# Mutating an antibody Fv against the bacterial TrpR-like protein YerC/YecD

Target: MESYSSKLRSAEADALFDAILSLRSREECYRFFEDICTIAELKSIAQRWDVACKLDDGVTYQEIAQQLSASTATISRVNRCLSYGAGGYRLLLDRKRENEEGR

Starting Fv, with heavy (HC) and light (LC) chains each numbered sequentially: VH: QVQLVQSGPEVKKPGASVKVSCKASGYTFTRYPISWVRQAPGQGLEWLGWIYAKRGLTNYAQKFQGRVTMTTDTSTSTASMELRSLRSDDTAVYYCARDYGPVIPDTGRIAGSYFDPWGQGTLVTVSS VL: DIQMTQSPVSLSASVGDRVTITCRASQSIGLNLNWYQQKPGRAPKLLIYYASLLATGGPSRFSGRGSETEFSLTISSLQPEDFATYYCQQSFSEPWTFGQGTKLEIK

Computed backbone of the complex, before any changes:
């Protein structure tokens, strides 16, 4: 049963996500994302994920900015998505926590 | 397995205080806040506050400000909640629960909290 | 404080029925809505978090949907062990608040 219905759904987005779901390794992820992203885009996406992980660990904005050279604007944006977004960060961060607790 | 085991039932007179303890096991105690929720007989659920041992942070629902104190002992993985100046309408089952939301120190907020698991509950009866 | 209103307050249904319980928030809460099951004499148990994510080990017959102010919990094929009271809870703004509960009775 479908529980989440995005307002951004399109045939183009569905096709992209099907391609992403077909990736089988970290190496294949690097190959695909290096082709589809500029270097700046990929670094920005990776930074946002790292910021989400730090926020999830209770790290302060000041510490995150120092450790990741992230702007306060970036950190605040990620925090808003973590708290009020589509649940994508929560889904993957919860899986990450479960894996770290040996589950 | 993650477990929260609470202290036994209490009977108190009006004006007294009660302290309920909650011992956690099966997970990294300091990584998650503990929330406290109560349920009066035949009634719904009411949140009292949370405590986050990692940063020494608490946040109490305004209704309970001044009457509730939450503490932790990280050496025993135990959270405690003390409710003072008890009244008959404080009669309830008091639950602790692991709070699965991140604590954002800069805002003092748990982002997207949910409770899993819950302790078994502690009945506190306040009667003259 | 954000008020959470559940509907219906109680219902009776037969084993095998599809059952839907609704929850309305007094303001938009995005996806910050959880569902709990509580059996008599027992602690609540998480079923659904973030409106639609099934709790680990939860039965697949439970599903959640909704956003903003209107949410629902559906049991696709009611089982005898589903006799319980169900609570929604918002996690958008402190204090965290719960709906008044929906008691599900099996005919």
């Amino acid at each position: 049963m479908e529980s989440y219905s995005s307002k951004l759904r399109s045939a183009e987005a569905d096709a992209l996500f099907d391609a992403i779901l077909s990736l089988r390794s970290r190496e294949e992820c690097y190959r695909f994302f290096e082709d589809i992203c500029t270097i700046a885009e990929l670094k920005s996406i990776a930074q946002r994920w790292d910021v989400a992980c730090k926020l999830d660990d209770g790290v302060t904005y000041q510490e995150i900015a120092q450790q990741l050279s992230a702007s306060t604007a970036t950190i605040s944006r990620v925090n808003r998505c973590l708290s009020y977004g589509a649940g994508g960060y929560r889904l993957l961060l919860d899986r990450k926590r479960e894996n770290e607790e040996g589950r | 397995q993650v477990q929260l085991v609470q202290s036994g039932p209490e009977v108190k007179k009006p004006g007294a205080s009660v302290k309920v303890s909650c011992k956690a096991s099966g997970y990294t105690f300091t990584r998650y806040p503990i929330s406290w929720v109560r349920q009066a007989p035949g009634q719904g659920l009411e949140w009292l506050g949370w405590i986050y041992a990692k940063r020494g942070l608490t946040n109490y629902a305004q209704k309970f400000q001044g009457r509730v104190t939450m503490t932790t002992d990280t050496s025993t993985s135990t959270a405690s909640m003390e409710l003072r100046s008890l009244r008959s309408d404080d009669t309830a089952v008091y639950y602790c629960a692991r709070d699965y939301g991140p604590v954002i120190p800069d805002t003092g907020r748990i982002a997207g909290s949910y409770f899993d698991p819950w302790g078994q509950g502690t009945l506190v009866t306040v009667s003259s | 404080d954000i008020q959470m209103t559940q509907s219906p307050v109680s219902l009776s249904a037969s084993v095998g029925d599809r059952v839907t319980i609704t929850c309305r928030a007094s303001q938009s809460i995005g996806l910050n809505l959880n569902w709990y099951q509580q059996k008599p004499g027992r602690a609540p148990k998480l079923l659904i978090y973030y409106a639609s994510l099934l709790a680990t080990g939860g039965p697949s017959r439970f599903s959640g949907r909704g956003s903003e102010t209107e949410f629902s919990l559906t049991i696709s094929s009611l089982q005898p062990e589903d006799f319980a009271t169900y609570y929604c809870q918002q996690s958008f703004s402190e204090p965290w608040t719960f709906g008044q509960g929906t008691k599900l009775e099996i005919k």

All structures and binding changes here are computed, not measured.

## HC Y27K

HC Y27, in CDR-H1, only grazes target E101. With lysine there, predicted binding is unchanged, so the starting design remains the current lead. The lysine finds no lasting partner, and HC R31 loses its salt bridge to target E101 while CDR-H3 gains contacts. This position seems peripheral.

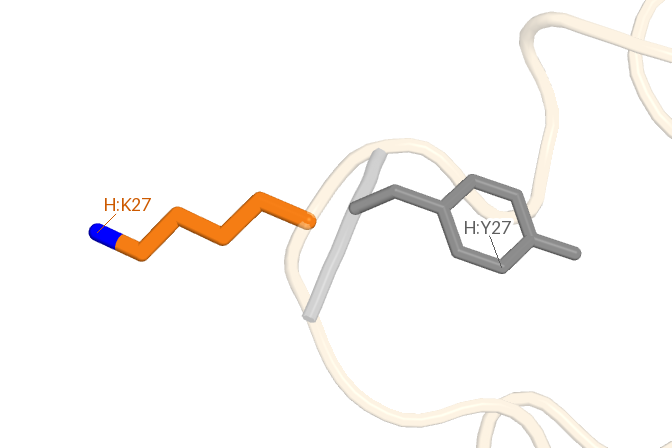
HC Y27K, with the old binder overlaid on the new pose: the old side chain is gray, the new one orange, and target residues, blue in later views, are too distant to appear. Only one of the repeated predictions is pictured each time, with dashes for its possible hydrogen bonds; the text follows the consensus of the predictions, so the two can differ.

## HC Y100G, HC P105F and LC Y49I

In CDR-H3, HC Y100 lies against target D94 and R97, and HC P105 against target G58 and T60. Framework residue LC Y49 brushes target D94. The mutant is expected to reduce affinity sharply and yields no reliable bound structure. Adding a glycine while removing a proline may loosen CDR-H3, though no single mutation can be blamed.

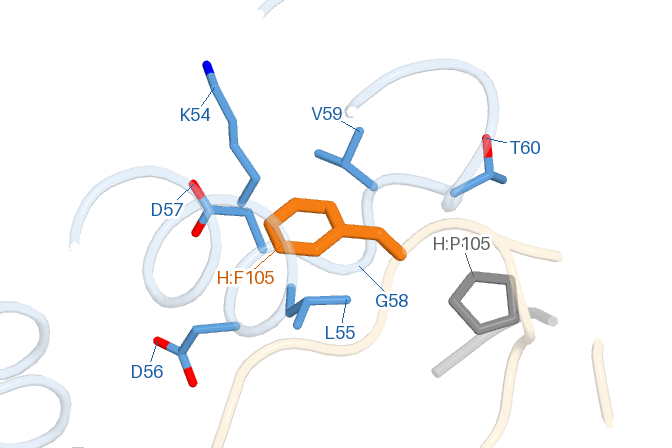
HC P105F overlaid on the earlier pose, near target G58, V59 and T60.

## HC R98L

HC R98, at the base of CDR-H3, sits near the similarly charged target R103. Leucine ranks far lower, and the complex cannot be modelled with confidence. The contacts do not explain this, since removing a repulsion should help. Arginine here often supports the CDR-H3 conformation, which may matter more.

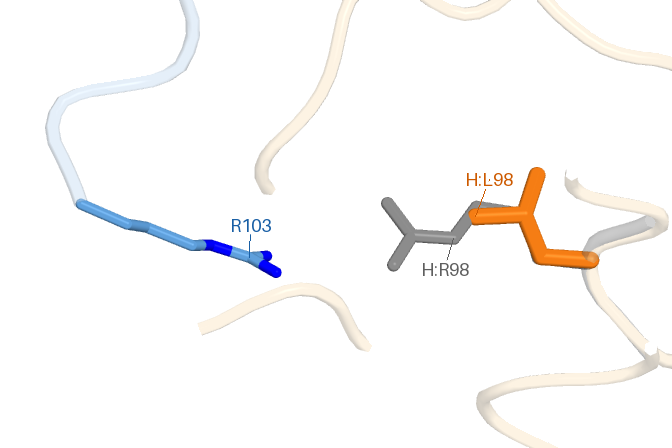
HC R98L overlaid on the earlier pose, beside target R103.

## HC P105N, LC S52N and LC F92W

HC P105 covers target G58 and T60, LC S52 touches target S3, and LC F92 rests on target Y84. Predicted binding is greatly reduced, with no dependable pose. Losing the proline is again a suspect, but the bulkier tryptophan or LC N52 could also be responsible.

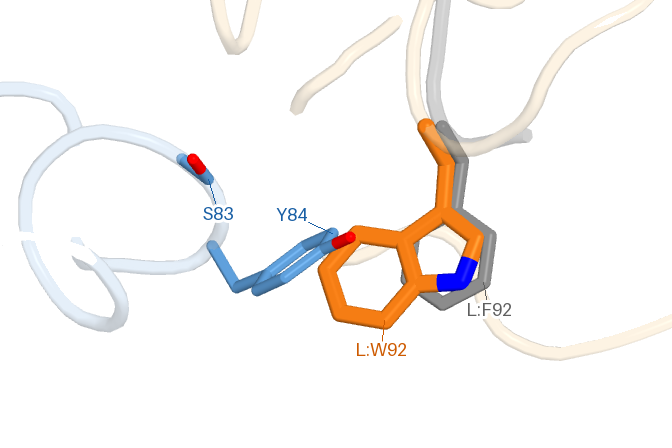
LC F92W overlaid on the earlier pose, near target S83 and Y84.

## HC R55N, LC N32Q and LC Y49H

HC R55, in CDR-H2, forms a salt bridge with target E63 and a hydrogen bond to the target G58 backbone. LC N32 bonds to the target S83 backbone, and LC Y49 skims target D94.

The mutant ranks about level and is not kept. HC N55 loses both interactions, and HC K54 releases the target D57 backbone. However, LC Q32 preserves its bond and LC H49 gains one to target D94. Either gains offset losses or these CDR-H2 contacts contribute little.

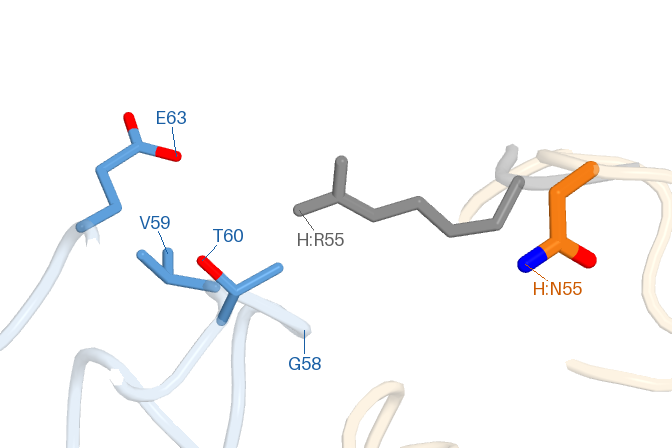
HC R55N near target G58 and E63.

## HC R98Q, HC D106Y and LC Y50R

HC R98 neighbors target R103, HC D106 contacts target Y61 and hydrogen-bonds to its backbone, and LC Y50 lies over target G87. This combination is expected to reduce affinity severely, and its pose is uncertain. Losing HC R98 might suffice, judging by HC R98L, although LC R50 would also bring positive charge near target R90.

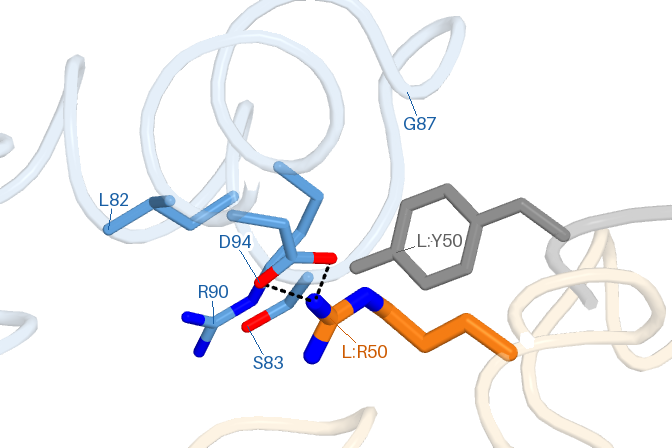
LC Y50R near target G87, R90 and D94.

## HC P102A, LC T56H and LC F92Y

HC P102 presses against target D56, LC T56 hydrogen-bonds to target E98, and LC F92 meets target Y84. Predicted binding is improved, and all three mutations enter the current lead.

HC A102 and LC Y92 keep the same partners, while LC H56 now leans against target E98. The backbones of HC Y100 and G101 gain hydrogen bonds to target R97. Alanine may let CDR-H3 settle closer to that helix, but its contribution is not isolated.

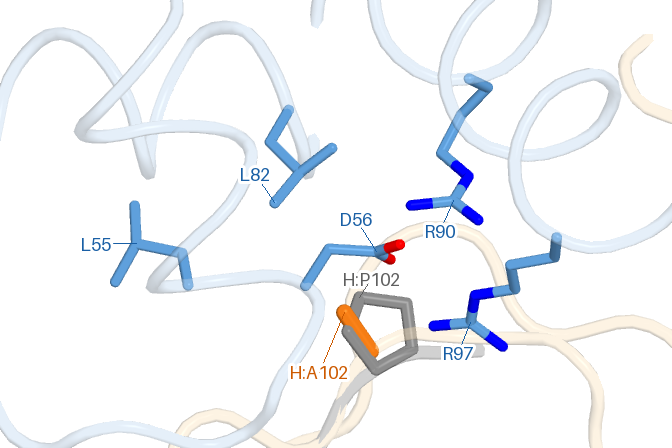
HC P102A near target L55, D56, L82 and R97.

## HC G112D, LC N32D and LC Y50W

HC G112 lightly touches target L82 and R90, and LC N32 bonds to the target S83 backbone. LC Y50 now bonds to the target G85 backbone and covers target A86, G87 and R90. The mutant ranks far below the current lead, without a trustworthy pose. Two new carboxylates and a larger ring may overcrowd this patch, and aspartate cannot donate a hydrogen bond as asparagine does.

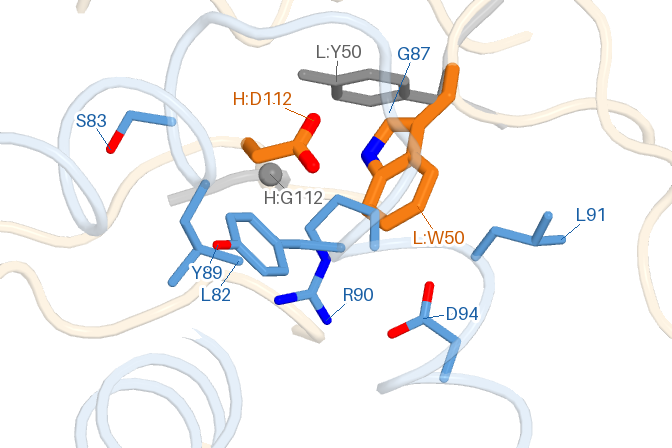
LC Y50W and HC G112D overlaid on the earlier pose, near target L82, S83, G87 and R90.

## HC Y27G, HC Y52S and HC G101N

HC Y27 grazes target E101, HC Y52 grazes target D57 and G58, and the HC G101 backbone bonds to target R97. Predicted binding is strongly reduced, and no convincing complex emerges. CDR-H3 may need the compact glycine, or the two tyrosines may support their own loops.

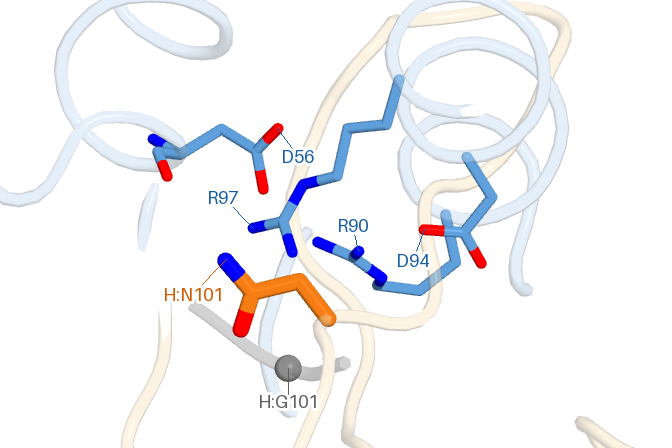
HC G101N overlaid on the earlier pose, near target D56, D94 and R97.

## HC D106Y, LC Y50V and LC Y92M

HC D106 contacts target T60 and Y61, bonding to the latter's backbone. LC Y50 spans the target G85–G87 loop, and LC Y92 adjoins target Y84. These mutations are expected to reduce affinity markedly, leaving the pose unresolved. Valine lacks tyrosine's flat face and hydroxyl, so it may fit that loop poorly, but the other two mutations cloud the cause.

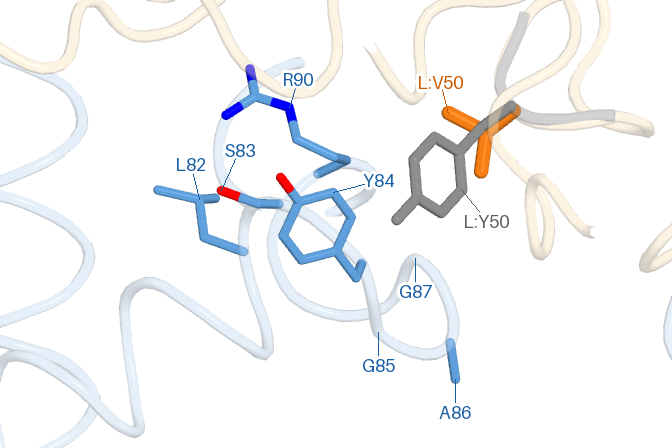
LC Y50V overlaid on the earlier pose, near target G85, A86, G87 and R90.

## HC Y114H

HC Y114, in CDR-H3, sits against target D94 and hydrogen-bonds to it. Histidine is expected to enhance affinity, and this mutant becomes the current lead.

HC H114 itself hardly reaches target D94. Instead, LC Y49 now contacts and bonds to that aspartate, and LC H56 bonds to target E98, although LC Y50 loses touch with target R90. The smaller ring plausibly lets the LC approach this helix more closely.

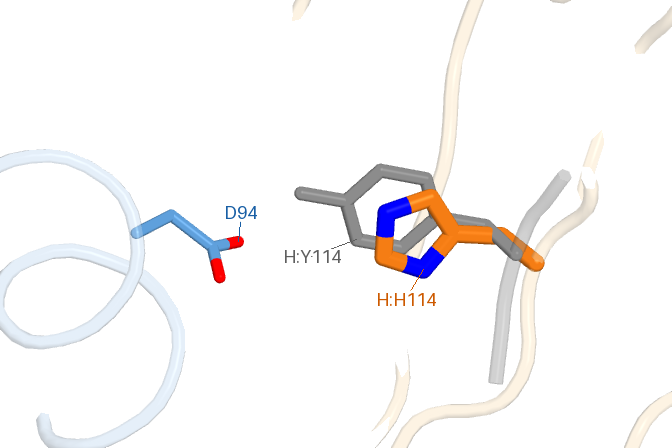
HC Y114H beside target D94.

## HC I104T, HC D106E and LC H56S

HC I104 nestles against target L55 and N79, and HC D106 against target T60 and Y61. LC H56 bonds to target E98 and contacts both it and target R103.

Predicted binding is reduced. HC E106 keeps the aspartate's contacts. HC T104 gains a hydrogen bond to target N79 but gives up its packing, and LC S56 retains only its bond. Lost surface contact may outweigh the new polar interactions.

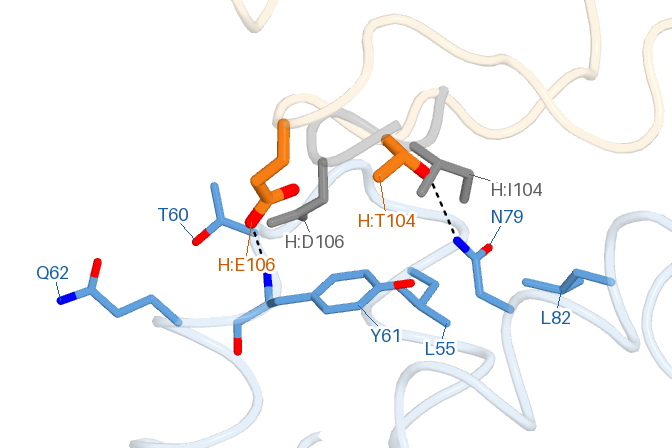
HC D106E and HC I104T near target L55, T60, Y61 and N79.

## HC R31F, HC P105Y and LC L31Y

HC R31 forms salt bridges with target D56 and D57, despite nearby target R97. HC P105 covers target G58 and T60, and LC L31 touches target Y4 and A86.

This mutant ranks much lower. LC Y31 keeps its partners, but HC F31 has none, HC Y105 loses target G58, and HC D106 slips off target T60. Lost charge pairing and a disturbed CDR-H3 tip are both plausible causes.

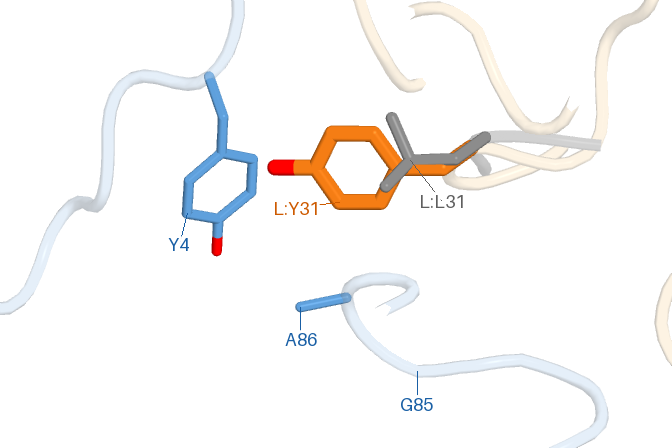
LC L31Y near target Y4, G85 and A86.

## LC L53I

LC L53, in CDR-L2, makes a hydrophobic contact with target L91. Predicted binding is unchanged with isoleucine, and the current lead stands. The contact persists, suggesting that either aliphatic shape fits.

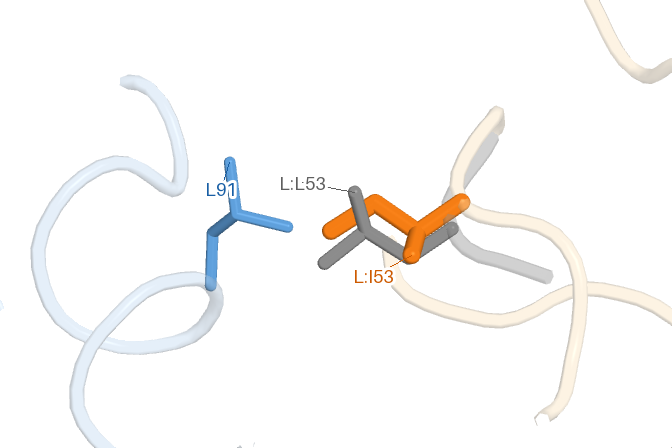
LC L53I beside target L91.

## HC D116E

HC D116, at the end of CDR-H3, forms a salt bridge with target R103. Glutamate ranks about the same and is not adopted. The bridge survives, probably because flexible side chains absorb the extra length.

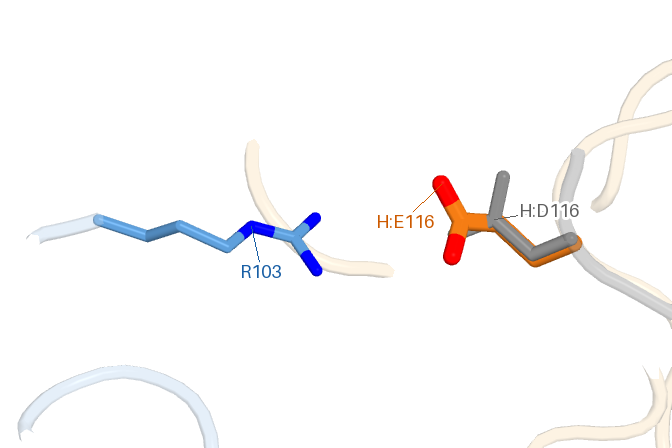
HC D116E beside target R103.

## HC Y32S, HC Y100I and LC L53I

HC Y32 and HC Y100 both lie against target R97 and hydrogen-bond to target E101, and the HC Y100 backbone also bonds to target R97. LC L53 touches target L91. The mutant ranks higher, and the current lead takes all three mutations.

HC S32 bonds to target R97 while HC I100 packs against it, though the CDR-H3 backbone bonds to that arginine disappear. HC H114 now contacts target R90 and bonds to target D94. Since LC L53I is neutral alone, the HC pair probably drives the gain, perhaps by relieving crowding along the helix.

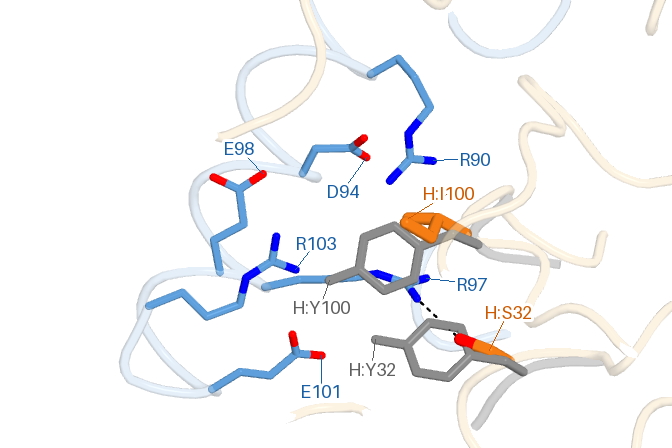
HC Y100I and HC Y32S near target D94, R97 and E101.

## LC S52Y

LC S52 touches S3 in the target's N-terminal loop. Tyrosine is expected to reduce affinity, so the current lead is retained. The ring reaches both target S3 and Y4, and HC G101 regains its bond to target R97. These added contacts do not explain the decline.

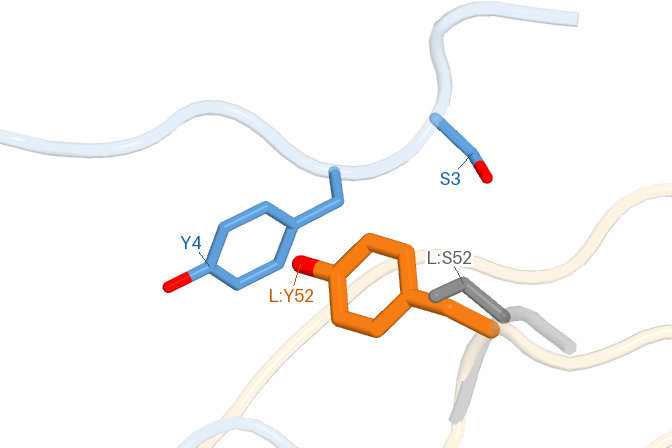
LC S52Y beside target S3 and Y4.

## What the predictions favor

The best design carries HC Y32S, Y100I, P102A and Y114H with LC L53I, T56H and F92Y. It ranks far above the start, with a confidently modelled interface.

Final sequence: VH: QVQLVQSGPEVKKPGASVKVSCKASGYTFTRSPISWVRQAPGQGLEWLGWIYAKRGLTNYAQKFQGRVTMTTDTSTSTASMELRSLRSDDTAVYYCARDIGAVIPDTGRIAGSHFDPWGQGTLVTVSS VL: DIQMTQSPVSLSASVGDRVTITCRASQSIGLNLNWYQQKPGRAPKLLIYYASILAHGGPSRFSGRGSETEFSLTISSLQPEDFATYYCQQSYSEPWTFGQGTKLEIK

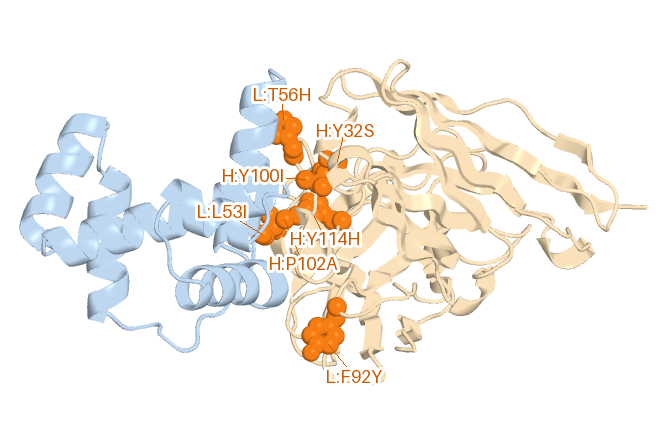
The final complex, with the target pale blue, the binder pale orange and mutated side chains as orange spheres.

Along the target helix from R90 to E101, the predictions favor modest-sized HC side chains: histidine at 114 by target D94, and serine at 32 with isoleucine at 100 around target R97. Only HC Y114H shows a gain in isolation. LC Y49 and H56 supply hydrogen bonds to target D94 and E98, while LC 53 accepts leucine or isoleucine against target L91.

Elsewhere, they favor a small HC A102 by target D56, hydrophobic HC I104 on target L55, rigid HC P105 over target G58 and T60, and an acidic HC 106 at the target Y61 backbone. HC R31 pairs with target D57 and E100. The target S83–G87 stretch appears to suit an amide at LC 32, tyrosine at LC 50 and an aromatic ring at LC 92. Most of these preferences are inferred from combined mutations.

The predictions argue against removing HC R98, which pairs with target E101 in the final model, and against tyrosine at LC 52. Replacing HC P105 or LC Y50 also looks risky, as every mutant that does so ranks far lower, albeit always alongside other mutations.